The starting design was a nanobody of 125 residues, modelled with its three binding loops against a largely helical patch of a bacterial DUF5615 domain-containing protein.

Target sequence: MRLLFDQNLPPRLVTTLVTMYPGSVHVSMVGFDRAADRLVSDYACDHGYIVVTKDADFTELALASGSGLKVVWLRLGNCTTSKIEMVLRDCREAISRLGEDPDARVLSLE

Starting nanobody sequence: QVQLQESGGGLVQPGGSLRLSCAASGFDSENGVGGWFRQAPGKEREFVAASVFLVGITNYADSVKGRFTISTDNAKNTVYLQMNSLNSGDTAVYYCAAGDLDDGFGDKESYYAYWGQGTQVTVSS

This is the structural model for those sequences.
């Protein structure tokens, strides 16, 4: 299970979650820290990442016809890195099901 | 107190190799970035390479790609720079740098809170 953390999430999630989500990256680590959402989406699909974001715009891309994009949408508001980390740990099974189900596109977490 | 200490610099012939080491005592490498910069006489200090300690994601300046390899030993809090196929353009003082991943990853000096004193690398023709 490999995650791609969008620009608005702390890059340290890559290292703090390494045992549960090995091979995950932040957009800044692959040169997309200022890229348009569509380019990030294409990269995620091409490389088998699930995008993790606080931004509803990625959910629109994931629900678009013909999209292979999968998104974890964090509806946590103004929260700490520790809160984000806890949610992603607690919901690993749900995130795994998102990744495995060919018809599932968006998982909202709060 | 964080202290960075470089070693391994010296004089080498063109085409030769050197390995630089940087011990980062007191540095918390769990969310850390280690990097190398260099400064040739009369030039601005420039980025060479960076690595995320725990996961080993790397970034290289174009001028060193394929010749230099950055690596880390997380147990020793140490970052390395293996330099191969050296040429006269590589002559510089090499500085180790360290910072927090959340402050940035890559080629900007402002990403790194801690700096070593530098080690001289001289490639003689």
């Amino acid at each position: 299970m490999r995650l791609l953390f969008d620009q608005n999430l702390p890059p340290r999630l890559v290292t703090t979650l390494v045992t549960m989500y090995p091979g995950s990256v932040h957009v800044s680590m692959v040169g997309f820290d200022r890229a348009a959402d569509r380019l990030v989406s294409d990269y995620a699909c091409d490389h088998g990442y699930i995008v993790v974001t606080k931004d509803a715009d990625f959910t629109e891309l994931a629900l678009a016809s013909g999209s292979g994009l999968k998104v974890v949408w964090l509806r946590l508001g103004n929260c700490t890195t520790s809160k984000i980390e806890m949610v992603l740990r607690d919901c690993r099974e749900a995130i795994s099901r998102l990744g495995e189900d060919p018809d599932a596109r968006v998982l909202s977490l709060e | 107190q964080v202290q960075l200490q470089e070693s391994g610099g010296g004089l080498v012939q063109p085409g030769g190799s050197l390995r630089l080491s940087c011990a980062a005592s007191g540095f918390d490498s769990e969310n850390g970035v280690g990097g190398w910069f260099r400064q040739a006489p009369g030039k601005e200090r420039e980025f060479v390479a960076a690595s995320v300690f725990l996961v080993g994601i790397t970034n290289y300046a174009d001028s060193v790609k394929g010749r230099f390899t950055i690596s880390t030993d997380n147990a020793k809090n140490t970052v390395y720079l293996q330099m191969n196929s050296l040429n006269s353009g590589d002559t510089a003082v090499y500085y180790c740098a360290a910072g927090d991943l959340d402050d940035g990853f890559g080629d900007k000096e402002s990403y790194y809170a801690y700096w070593g004193q530098g080690t001289q690398v001289t490639v003689s023709s």

All structures and binding outcomes described here came from computation, not experiment. Residues are numbered sequentially along each chain, without an antibody scheme.

In CDR1, N31 lay against target R12 and hydrogen-bonded to target T15. In CDR2, L54 touched target T15, V55 covered target V14, T15 and V18, and I57 rested on target M29. From CDR3, L101 and F105 also met that methionine, with L101 reaching target P11. D100 and D102 formed salt bridges with target R12, and D102 also packed against it and hydrogen-bonded to its backbone. Each variant was made from the best nanobody so far, called the parent sequence.

The K108E variant's predicted grip on the target was no tighter or looser than before. Neither lysine nor glutamate made a lasting contact from this CDR3 position, which may explain why reversing the charge mattered little. Binder V55 lost its packing against target T15, and the mutation was not kept.

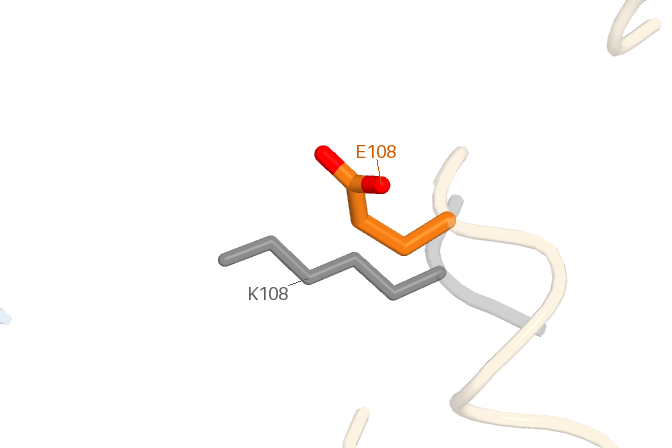
K108E, with the old side chain gray and the new one orange; target residues, blue in the close-ups, are too distant to appear here. Dashes in these pictures mark polar contacts in a single prediction; a bond that most other predictions lack is treated as absent in the text.

N31I with F105E seemed to hurt predicted binding severely, and no reliable pose emerged. Isoleucine could not supply the side-chain hydrogen bond that asparagine offered target T15, while glutamate put a charge where an aromatic ring had met target M29. Either change could have been responsible, and both were discarded.

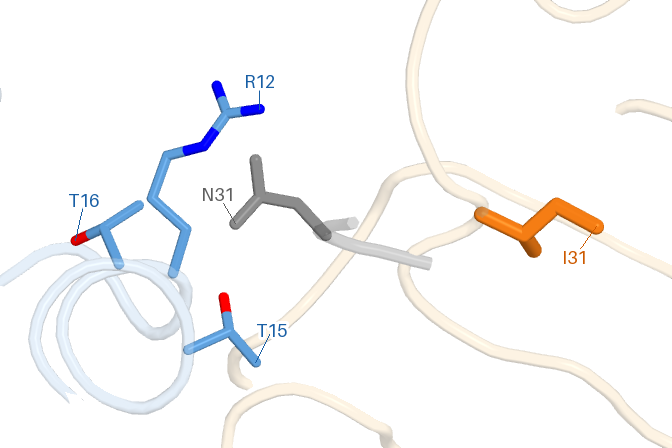
N31I laid onto the parent's pose, beside target R12, T15 and T16.

With I57D, the modelled association deteriorated sharply, and the parent sequence was retained. The nanobody could no longer be placed with confidence. Isoleucine had given target M29 a nonpolar partner in CDR2, and burying a charged aspartate there probably cost too much in lost hydration.

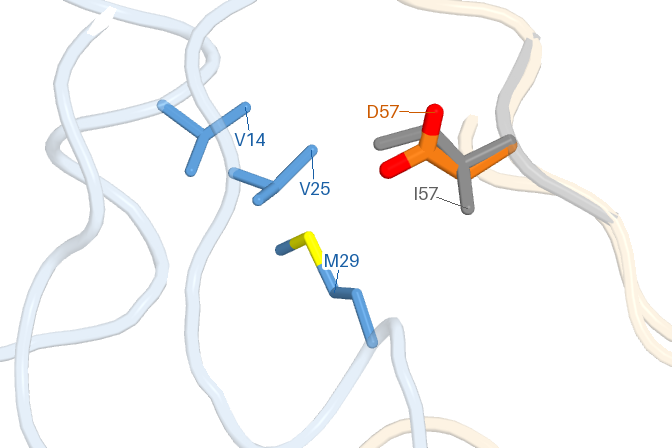
I57D laid onto the parent's pose, near target V14, V25 and M29.

The variant combining N31Q and L54Y had a far looser predicted grip and was dropped. Both original residues had touched target T15, but their replacements gave no dependable pose. The longer amide or the bulky ring may have fitted poorly against the helix.

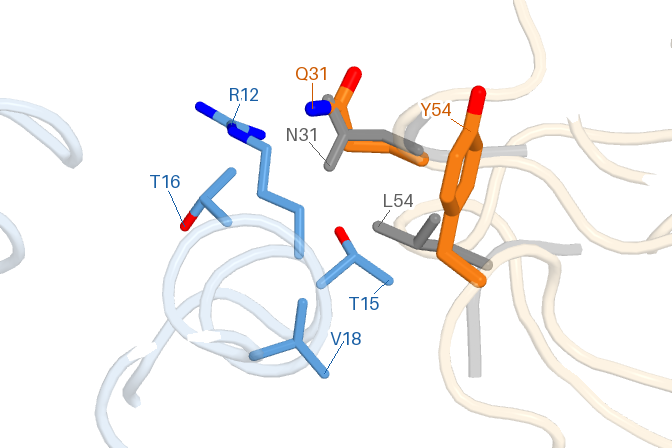
N31Q and L54Y with target R12, T15, T16 and V18.

V55I with L101F appeared to do great harm to computed binding, so neither was kept. Valine had lain along target V14, T15 and V18, and leucine had spanned target P11 and M29; afterward, the pose was uncertain. Both replacements were nonpolar but larger, suggesting a problem of size or shape at one or both sites.

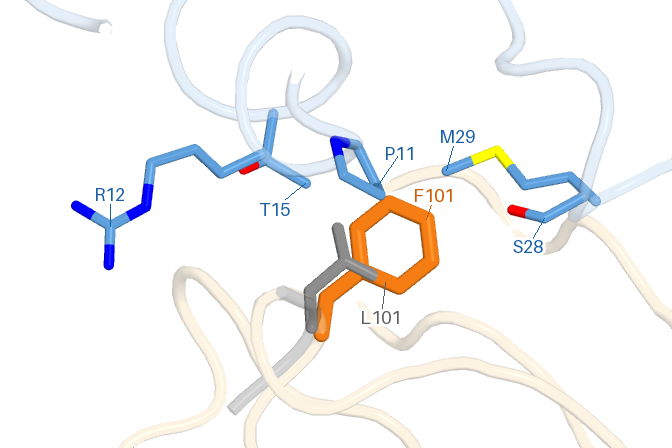
L101F with target P11, R12, T15, S28 and M29.

With N31R and L54F, the predicted association became much weaker, and the pair was rejected. No convincing pose remained. Arginine could have been repelled by target R12, or the rigid phenyl ring could have suited target T15 less well than leucine did.

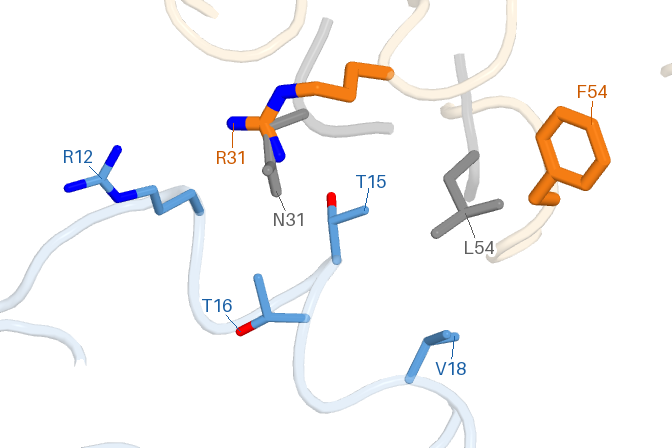
N31R and L54F with target R12, T15, T16 and V18.

The D100Q variant was predicted to grip more tightly and became the parent sequence. Aspartate at this CDR3 position had formed a salt bridge with target R12, whereas neutral glutamine made no persistent contact. The contacts did not explain the gain, although they indicated that this particular salt bridge was dispensable.

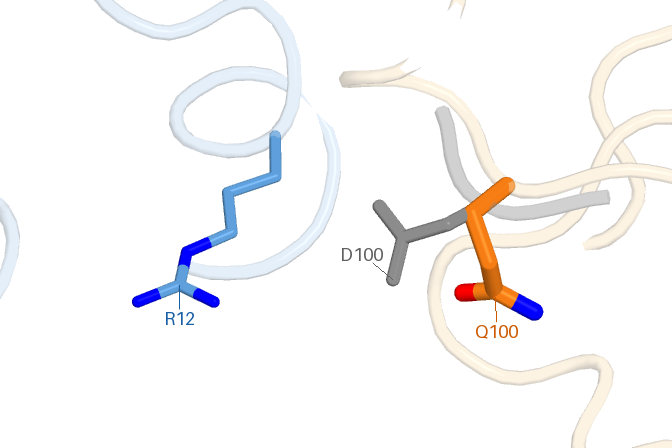
D100Q beside target R12.

E30D with N31Y, both in CDR1, seemed to hurt modelled binding and was not carried forward. Binder position 30 only grazed target T15 with either acid. Tyrosine spread across target R12, T15 and T16 but lacked the hydrogen bond to T15. Broader packing may not have repaid that loss, though an effect of E30D could not be excluded.

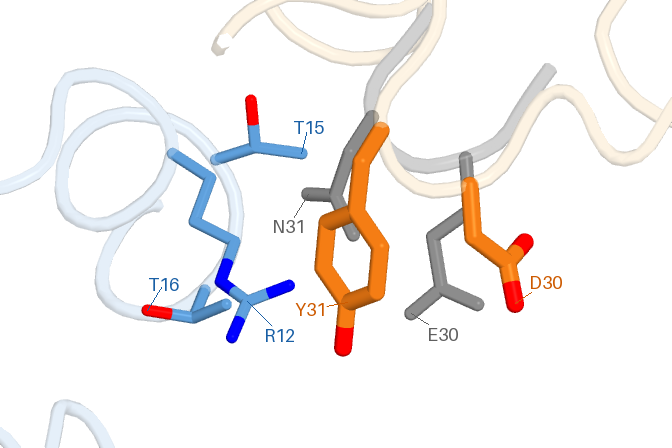
N31Y and E30D with target R12, T15 and T16.

With N31H, the computed association improved, and the mutation joined the parent sequence. Like tyrosine, histidine packed against target R12, T15 and T16, but it preserved the hydrogen bond to T15 and added one to R12. Its compact ring, able to donate and accept hydrogen bonds, apparently supplied more surface without sacrificing polar pairing.

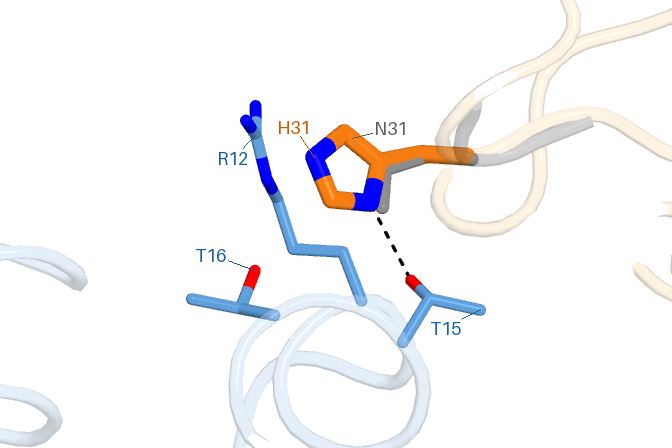
N31H with target R12, T15 and T16.

The variant carrying V33F and N59L had a tighter predicted hold, and both mutations were adopted. Position 33 in CDR1 had no stable target contact before or after, while L59 in CDR2 newly brushed target S28, M29 and G31. Elsewhere, binder V52 gained packing against target M29, binder I57 against target V25, and binder F105 against target S28. Binder L54 lost a contact with target V18, and binder D102 lost its hydrogen bond to the backbone of target R12. The loops may have settled more closely around the methionine, but neither mutation could be credited alone.

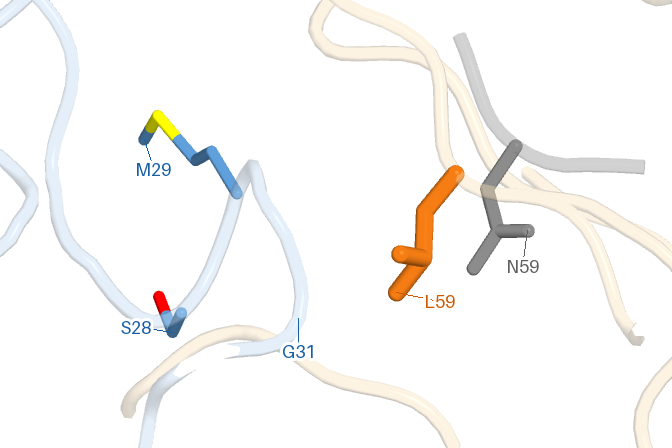
N59L with target S28, M29 and G31.

D102Y with F105P was predicted to damage binding badly and was set aside. No trustworthy pose was found. Tyrosine removed the charge that had paired with target R12, while proline removed the aromatic ring lying on target S28 and M29 and may also have distorted CDR3.

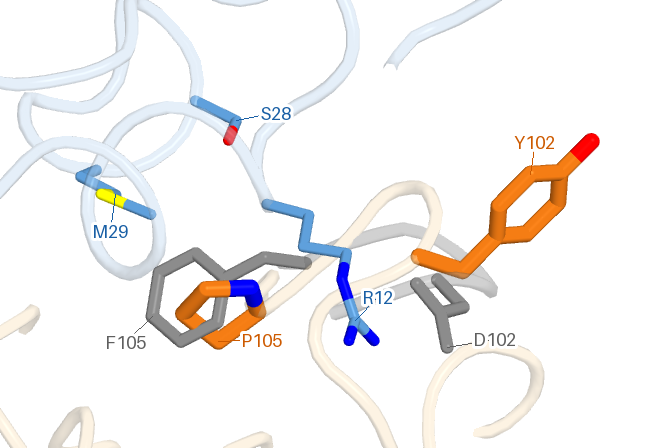
F105P and D102Y laid onto the parent's pose, near target R12, S28 and M29.

With D102F alone, the modelled association fell away steeply, leaving the parent sequence unchanged. The pose became uncertain even though binder F105 was intact. An aromatic ring can stack against arginine, but here it seemed a poor substitute for the small carboxylate that formed the remaining salt bridge to target R12.

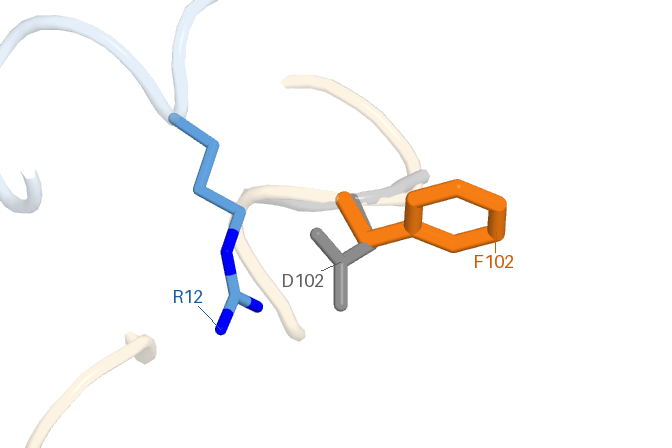
D102F laid onto the parent's pose, beside target R12.

The F53L and D107Y variant gripped more tightly in the prediction, and both mutations entered the parent sequence. Position 53 in CDR2 made no regular target contact with either side chain. In CDR3, tyrosine just reached target G31, where aspartate had made no lasting contact. Binder K108 also ceased to lie close to the like-charged target R34. Relief of that repulsion may have helped, but the direct contacts explained little.

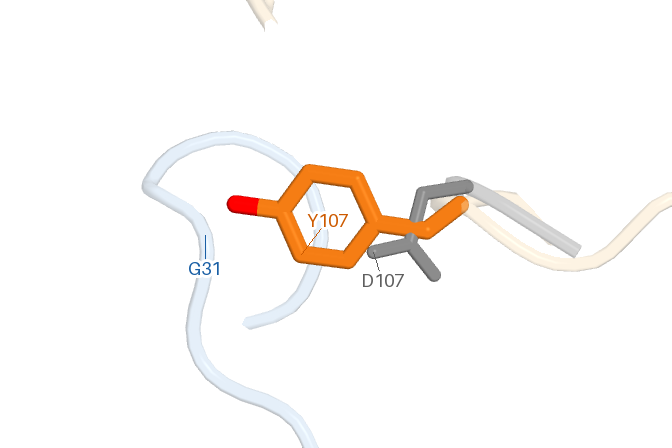
D107Y beside target G31.

D102Y with F105M seemed very harmful to computed binding and was rejected. The nanobody shifted its pose, and neither new residue engaged the target consistently. The salt bridge to target R12 and the ring's packing against target S28 and M29 disappeared, as did the contact between binder L101 and target T15. Keeping position 105 nonpolar was not enough to preserve the interface in this pair.

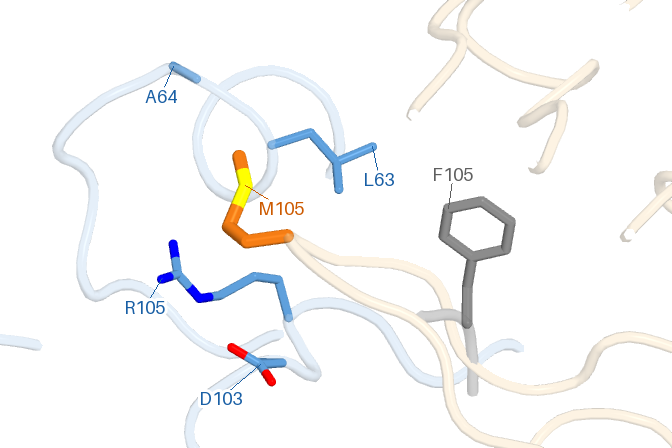
F105M, with the old binder laid onto the new pose, near target L63, A64, D103 and R105.

With Y107R, the predicted association held about level, so tyrosine stayed. Both side chains only skimmed target G31, suggesting that this CDR3 position lay at the rim, where an aromatic ring was not specifically required.

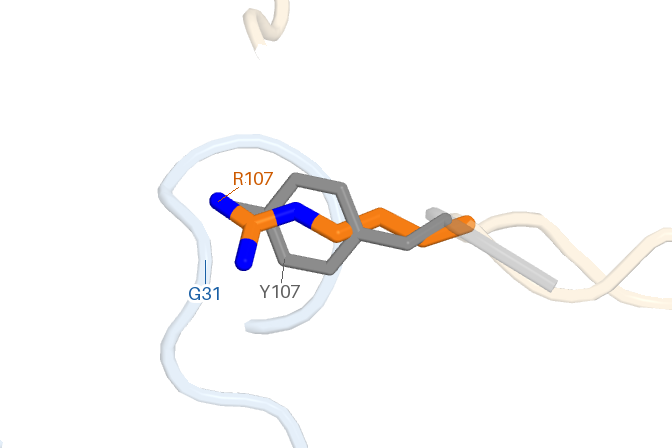
Y107R beside target G31.

The D102S and F105I variant's expected grip was far looser, and it was discarded. Its placement on the target was unresolved. Serine was small and polar but offered target R12 no negative charge, and branched isoleucine may not have reproduced the flat ring's fit against target S28 and M29. Their separate effects remained unknown.

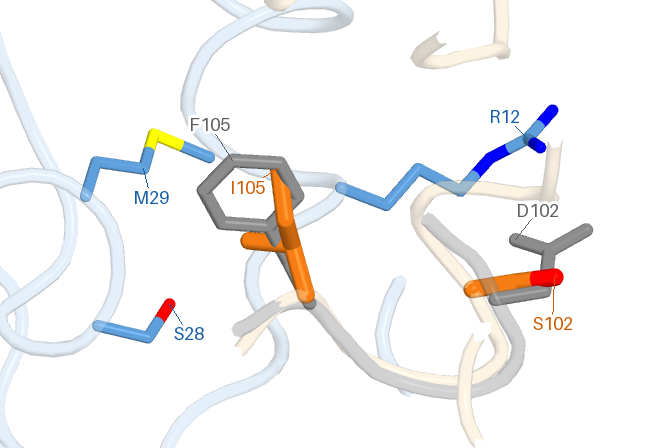
F105I and D102S laid onto the parent's pose, near target R12, S28 and M29.

V52L with I57L appeared to weaken predicted binding greatly, and neither was retained. Both CDR2 residues had rested against target M29, with I57 also meeting target V25, but the variant had no reliable pose. Leucine preserved their nonpolar character while moving the branch point outward and, at position 52, adding bulk. Shape therefore probably mattered at one or both sites.

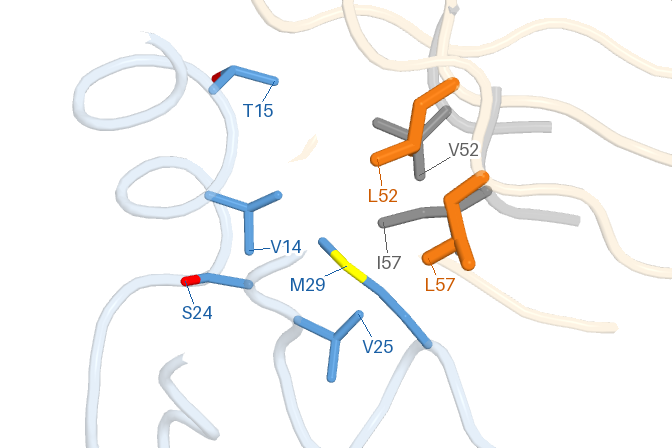
I57L and V52L with target V14, T15, S24, V25 and M29.

With K108T, the modelled association was essentially unchanged, and the parent sequence stood. Lysine had lightly touched target D33, whereas threonine made no sustained contact. As with the earlier glutamate, the result suggested that this CDR3 side chain contributed little.

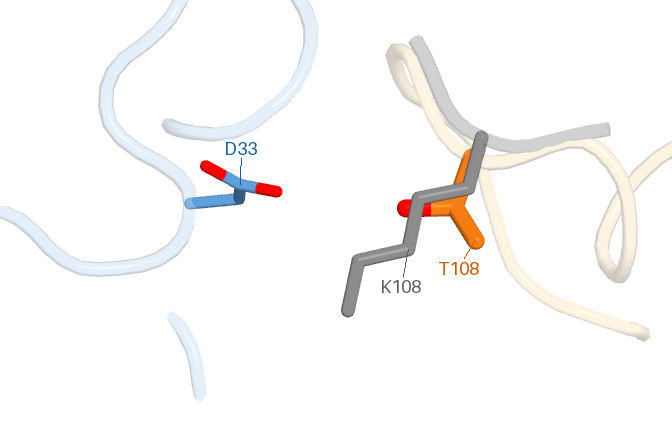
K108T beside target D33.

The best design carried N31H, V33F, F53L, N59L, D100Q and D107Y. It was predicted to bind far better than the starting nanobody, with a confidently modelled interface.

Final sequence: QVQLQESGGGLVQPGGSLRLSCAASGFDSEHGFGGWFRQAPGKEREFVAASVLLVGITLYADSVKGRFTISTDNAKNTVYLQMNSLNSGDTAVYYCAAGQLDDGFGYKESYYAYWGQGTQVTVSS

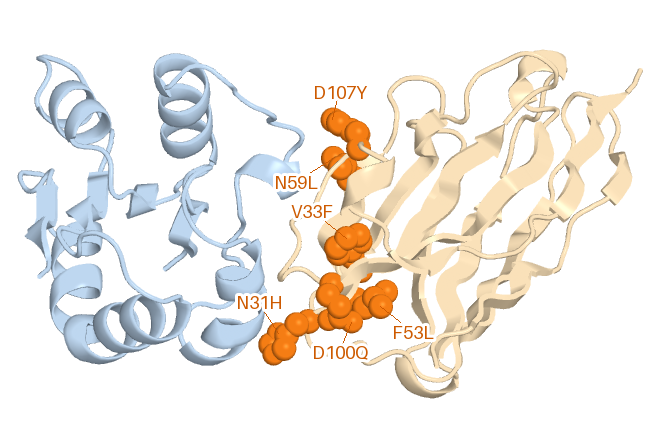
The whole final complex, with the target pale blue, the binder pale orange and side chains that differ from the start as orange spheres.

The predictions favored a binder that met target R12 and T15 with compact polar groups and surrounded target M29 with nonpolar ones. On the polar side, this meant aspartate at binder position 102 for the salt bridge, and histidine at 31 for packing combined with a hydrogen bond to target T15. Neutral glutamine was preferred to a further acid at 100. Binder V52, I57, L101 and F105 enclosed the methionine, while binder L54 and V55 supplied aliphatic contacts with target T15 and V18. Positions 107 and 108, at the binder's rim, tolerated changes of charge.

The predictions argued most directly against putting an acid at binder position 57 or exchanging D102 for an aromatic residue. They also disfavored replacing F105 or enlarging and reshaping the aliphatic contact residues, although that evidence came only from paired mutations. Apart from N31H and D100Q, the favorable changes lay at positions with little or no target contact and left the central nonpolar side chains in place.